Researcher: A glutamate just past the end of a strand marks this site on a MoaD/ThiS family protein from Caldinitratiruptor microaerophilus.

The target sequence is: MVIRLHGDLARAAGEHTARLSLESPLTVREVVTVLRGLYPGLGVGLDGRAGRVVVLRNRLPCLLDDPVTDGDLLDLIPEEP

The starting minibinder, 64 residues long, is: SEEIFIVPRDHPNFEEILRIFREAAKKAGQPLIIRLRKDGRYIYIFFSDLSEEFKEALEELISQ

This is the structural model for those sequences.
């Protein structure tokens, strides 16, 4: 799967695109947890910062408990305060 | 070589394992190739193509 990091998230991560291979479905929440581990500078907690980051799955808004598969595209978009 | 780590999907060390491995990959100058599989409450993390330089960097980071 491909995760695009937008705005300051890309700067905090040091790259614009993260790639993960999923052998089974994960939730959006689990993918974000993996990204927080790989890129500690993100500091992205969707639960505590729901109004600060929008997650799109295949260009549509999604929920933290929505399933994601290896073919999916995620966009993490910081919201302005 | 390939390493497998098995953690509960909500285990607090899940993020730390990923952080340490990414730092080791950066020190070794190699890409970190990650595959994930969820089975029950466990998330299997597979790291591929780990070099000897990676293993040395990892040991250094773990020992602090």

How do they meet?

Modeller: That glutamate is target E23. The binder's second strand pairs with the backbone there and at S21, while its first helix lies against the target helix around V34 and L38. Every structure and outcome here is computed rather than measured.

Researcher: The first variant combines E15D, L18I, R37H and K38A. What do the original residues touch?

Modeller: Binder E15, R37 and K38 form salt bridges with target R36, E23 and E30 respectively, and L18 rests on target V34, G37 and L38. Predicted affinity is far lower, with no reliable pose. Disturbing three charge pairs together may be responsible.

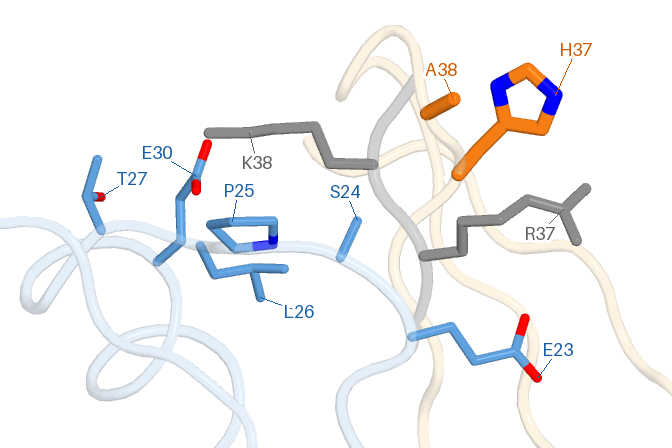
K38A and R37H are overlaid on the earlier pose near target E23 and E30, with old side chains gray, new ones orange and target residues blue. In every panel, a dashed line is a polar contact in that particular model; only those that persist from model to model count as bonds in the text.

Researcher: What about R9K and L18E, changing the loop arginine that pairs with target E30 and that same leucine?

Modeller: This scores far below the start, and its placement is uncertain. The likelier cause is L18E, since burying a charge against hydrophobic side chains is costly.

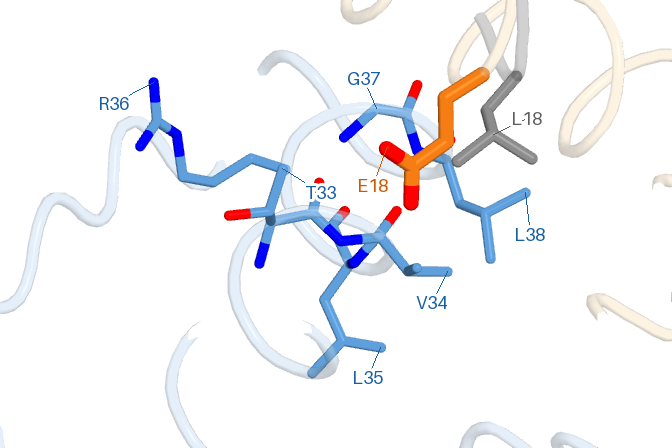
L18E is overlaid on the earlier pose beside target V34, G37 and L38.

Researcher: And F46Q alone? That third-strand phenylalanine only grazes target E23.

Modeller: It comes out far behind, without a dependable pose. The contacts don't explain why.

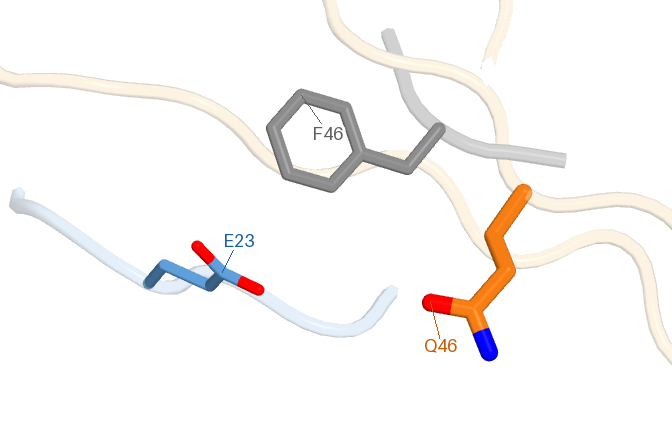
F46Q is overlaid on the earlier pose near target E23.

Researcher: How about R19T with R37K?

Modeller: Binder R19, in the first helix, makes a backbone hydrogen bond to target G37 and touches P40, while binder R37 pairs with target E23. The mutations are expected to hurt badly, and no clear complex emerges. Threonine may suit the helix poorly, or lysine may miss arginine's geometry despite keeping its charge.

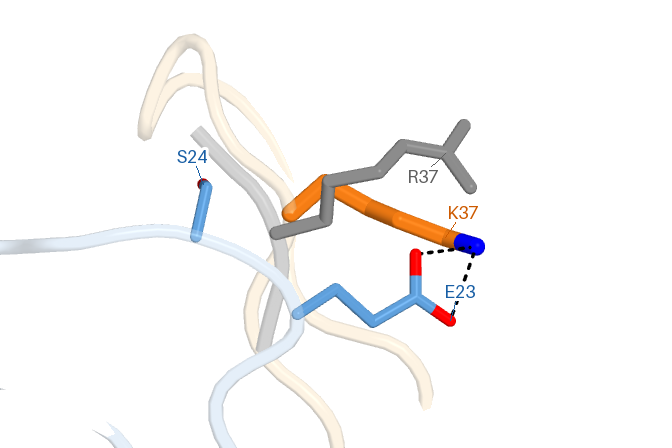
R37K is shown with target E23 and S24.

Researcher: Suppose the first helix takes F14K, E15K, L18M and R19F.

Modeller: The original four cover the target helix from T33 to P40, with binder F14 on T33 and V34. Predicted affinity is much lower, and the docking is unresolved. Lysine at 15 plausibly repels target R36, though any of the four could contribute.

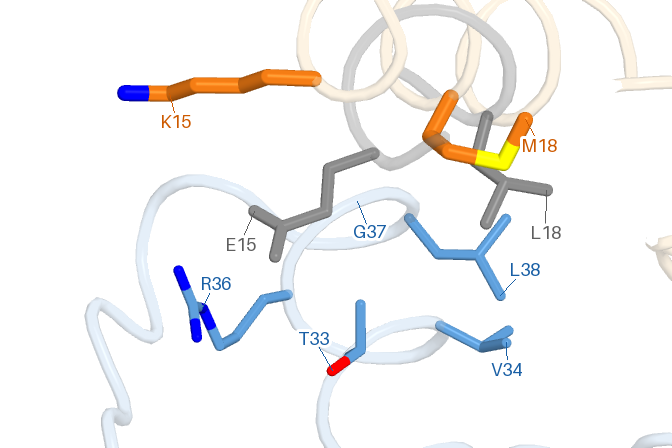
L18M and E15K are overlaid on the earlier pose near target V34, R36 and L38.

Researcher: What do L36M and K38M do on the second strand?

Modeller: Binder L36 bonds to the backbone of target S21 and E23 and nestles against L22, L26 and V34. Binder K38 reaches target S24, L26 and E30. The variant scores below the start, with no trustworthy pose. Methionine cannot keep the E30 salt bridge and may fit leucine's place less well.

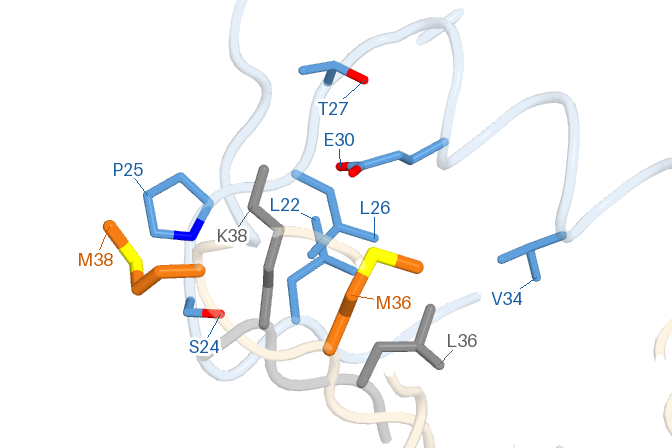
L36M and K38M are overlaid on the earlier pose near target L22, L26 and E30.

Researcher: Next, L18V, R22Y, L36K and I43T?

Modeller: Both leucines touch target V34. Binder R22 contacts target E15, L38 and Y39, and binder I43 touches target E30. This comes out behind and cannot be placed reliably. I suspect L36K, which puts a charge into a hydrophobic patch, but nothing isolates it.

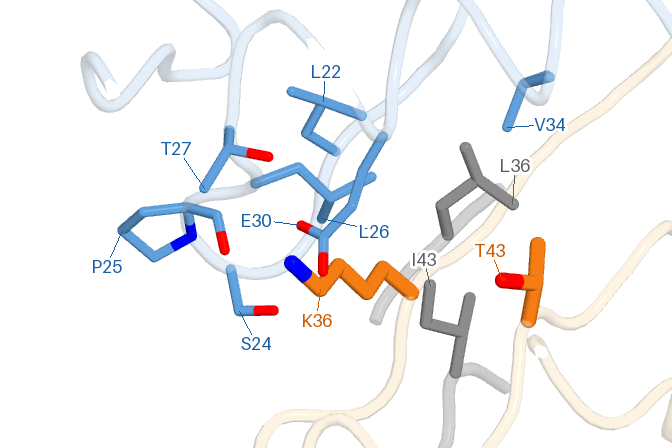
L36K and I43T are overlaid on the earlier pose near target L22, E30 and V34.

Researcher: And L18Y, R19K, R37K and I43V?

Modeller: Binder L18, R19 and I43 all meet the target helix, and R37 meets target E23. The set is expected to hurt, leaving the new contacts uncertain. Tyrosine may be too bulky so close to that helix.

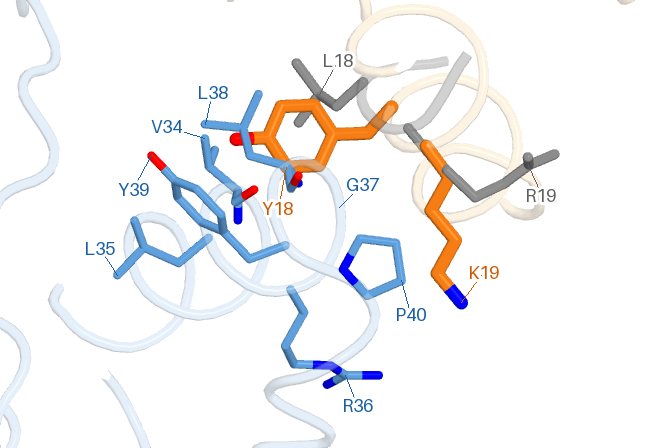
L18Y and R19K are overlaid on the earlier pose near target V34, G37 and P40.

Researcher: Binder R35 lies against target S21 and forms a salt bridge with E23. What does R35S do?

Modeller: Predicted affinity is lower, with no settled pose, so the start remains the working design. Serine is short and neutral, which suggests arginine's reach or charge matters here.

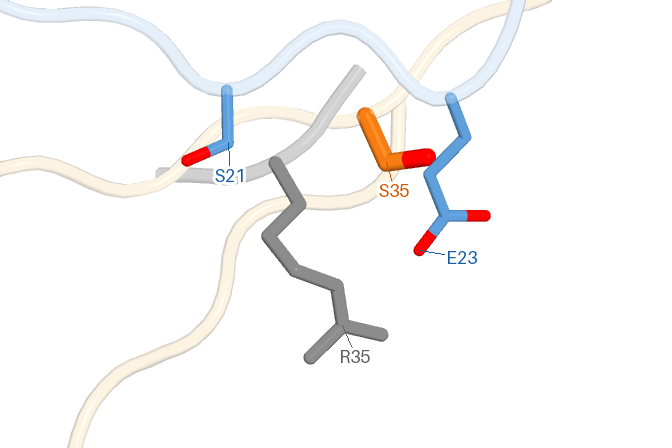
R35S is overlaid on the earlier pose beside target S21 and E23.

Researcher: What about I6K with I34L?

Modeller: Binder I6, in the first strand, has no consistent target contact. I34 bonds to the backbone of target S21 and touches L38. This comes out far ahead and becomes the working design. L34 keeps both contacts, binder L32 gains target L38, and binder I33 gains target R19 and L20. Binder R22 and L36 lose packing against target L38 and L26 respectively. The loop entering the strand may seat better, though either mutation could be responsible.

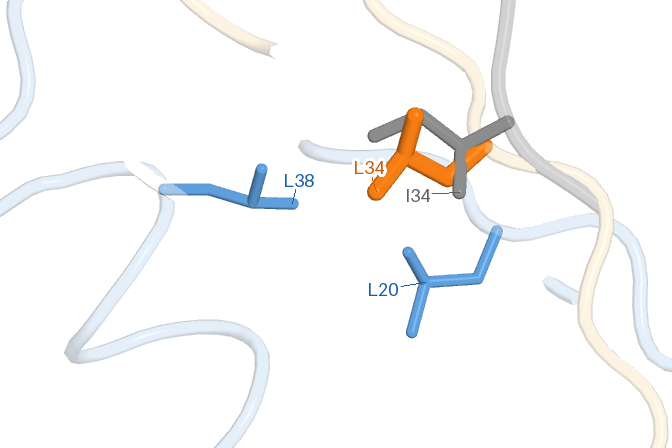
I34L is shown with target L20 and L38.

Researcher: In that loop, binder L32 touches target L38 and Y39. How does L32P fare?

Modeller: It scores above the working design and is carried forward. Proline keeps only the Y39 contact, while binder R22 again leans on target L38. Its ring may stiffen the loop in a useful shape.

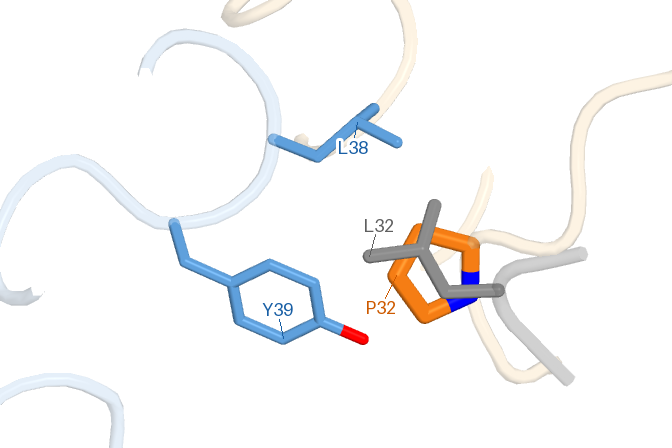
L32P is shown with target L38 and Y39.

Researcher: Then P32L with R37Q, where the proline touches target Y39 and the arginine touches target E23?

Modeller: Predicted affinity is far lower, without a credible pose. Restoring leucine presumably gives back the previous gain, and losing a positive charge beside E23 may add to the cost.

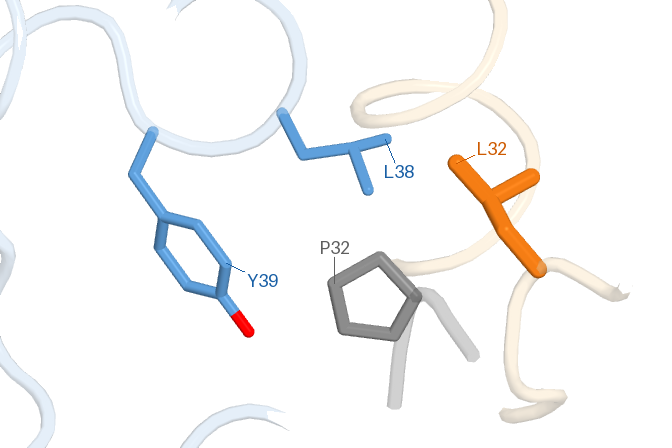
P32L is overlaid on the earlier pose near target L38 and Y39.

Researcher: What happens with E3T, R9A, L18V and A25L?

Modeller: Binder E3 and A25 have no lasting target contacts, R9 pairs with target E30, and L18 now touches target V34 and G37. The variant comes out ahead, and all four mutations are kept. V18 also reaches target L38. A9 only brushes E30, which binder I43 now contacts, while binder F14 loses target V34 and binder L36 loses target L20.

Valine may fit this helix well, but the credit can't be divided. Its earlier loss came with different companions, including L36K.

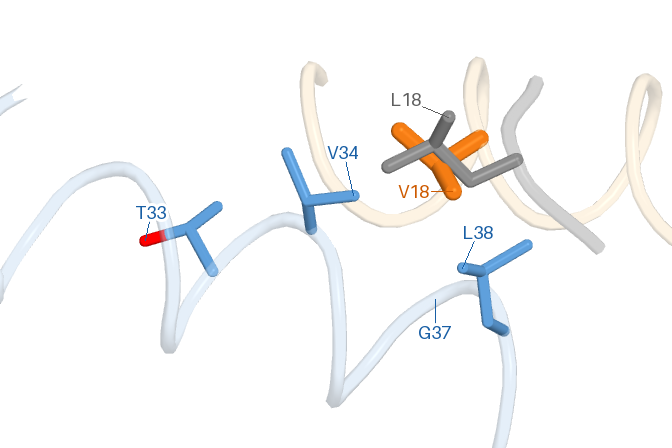
L18V is shown with target V34, G37 and L38.

Researcher: And R22K, R35K, R37E and K38Y?

Modeller: Binder R22 hydrogen-bonds to the backbone of target L38, R35 and R37 flank target E23, and K38 pairs with target E30. This scores far below the working design, with no reliable placement. Reversing one positive charge and removing another probably suits those glutamates poorly.

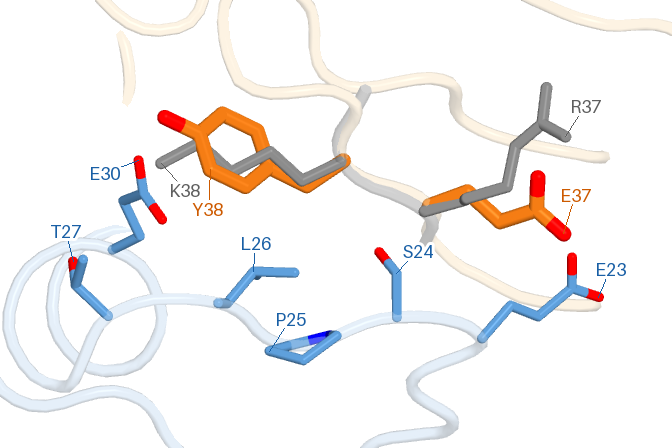
K38Y and R37E are overlaid on the earlier pose near target E23, S24 and E30.

Researcher: How about R22A, D39E, F46P and E59D?

Modeller: Binder R22 lies against target L38 and P40, F46 grazes target E23, and neither acidic residue holds a target contact. The prediction is about level, so the working design stays. A22 touches L38 without the hydrogen bond, P46 makes no stable contact, and binder L36 regains target L26. Arginine at 22 seems dispensable. So does phenylalanine at 46 in this setting, leaving F46Q unexplained.

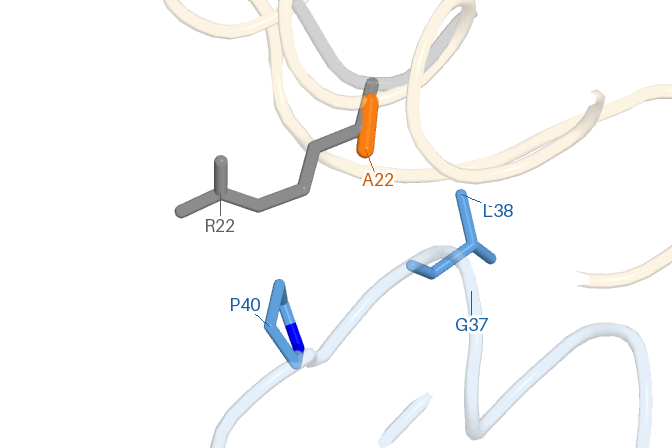
R22A is shown with target G37, L38 and P40.

Researcher: And P8L with R22G? Binder P8 has no regular target contact, while R22 has those with L38 and P40.

Modeller: Predicted affinity is essentially unchanged, and neither mutation is kept. G22 scarcely reaches target L38, and binder F14 trades target T33 for V34. Again, the side chain at 22 appears to add little.

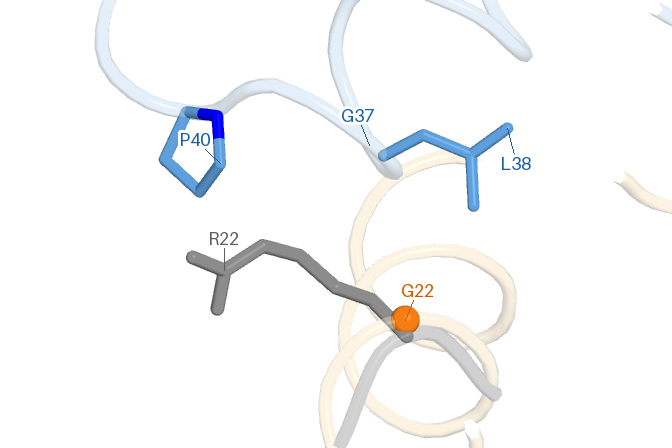
R22G is shown with target G37, L38 and P40.

Researcher: Which design is best overall?

Modeller: The one carrying E3T, I6K, R9A, L18V, A25L, L32P and I34L. Its predicted affinity is far higher than the start's, and its interface is modelled with confidence.

Its sequence is: SETIFKVPADHPNFEEIVRIFREALKKAGQPPILRLRKDGRYIYIFFSDLSEEFKEALEELISQ

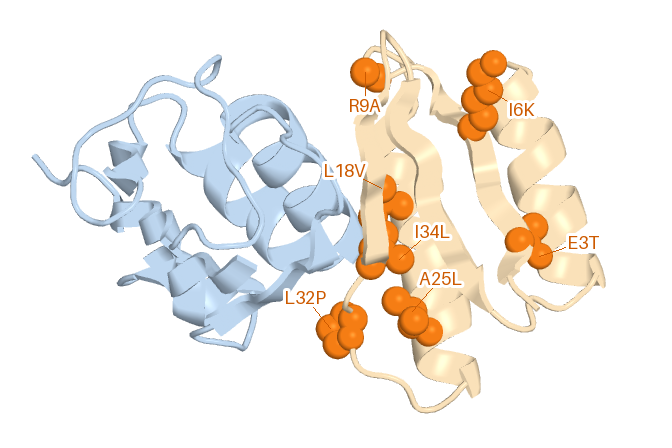
The final complex shows the target in pale blue and the binder in pale orange, with side chains that differ from the start as orange spheres.

Researcher: So what does this target want from a binder?

Modeller: The predictions favor a strand paired with target S21 and E23, with leucines at binder 34 and 36 covering target L38, L22 and V34. They favor positive side chains along it: arginines at 35 and 37 beside target E23, and lysine at 38 for target E30, which binder I43 also touches. In the preceding loop, proline suits 32, against target Y39, while I33 meets target R19 and L20.

On the binder helix, they favor phenylalanine at 14 against target T33, glutamate at 15 facing target R36, and a compact hydrophobic residue such as valine at 18. Position 22 tolerates small residues. The changes to avoid appear to be charge at 18 or 36, bulk at 18, and loss of the strand's positive charges. Of these preferences, only R35 and P32 rest on single mutations, and the others are inferred from contacts and combined changes.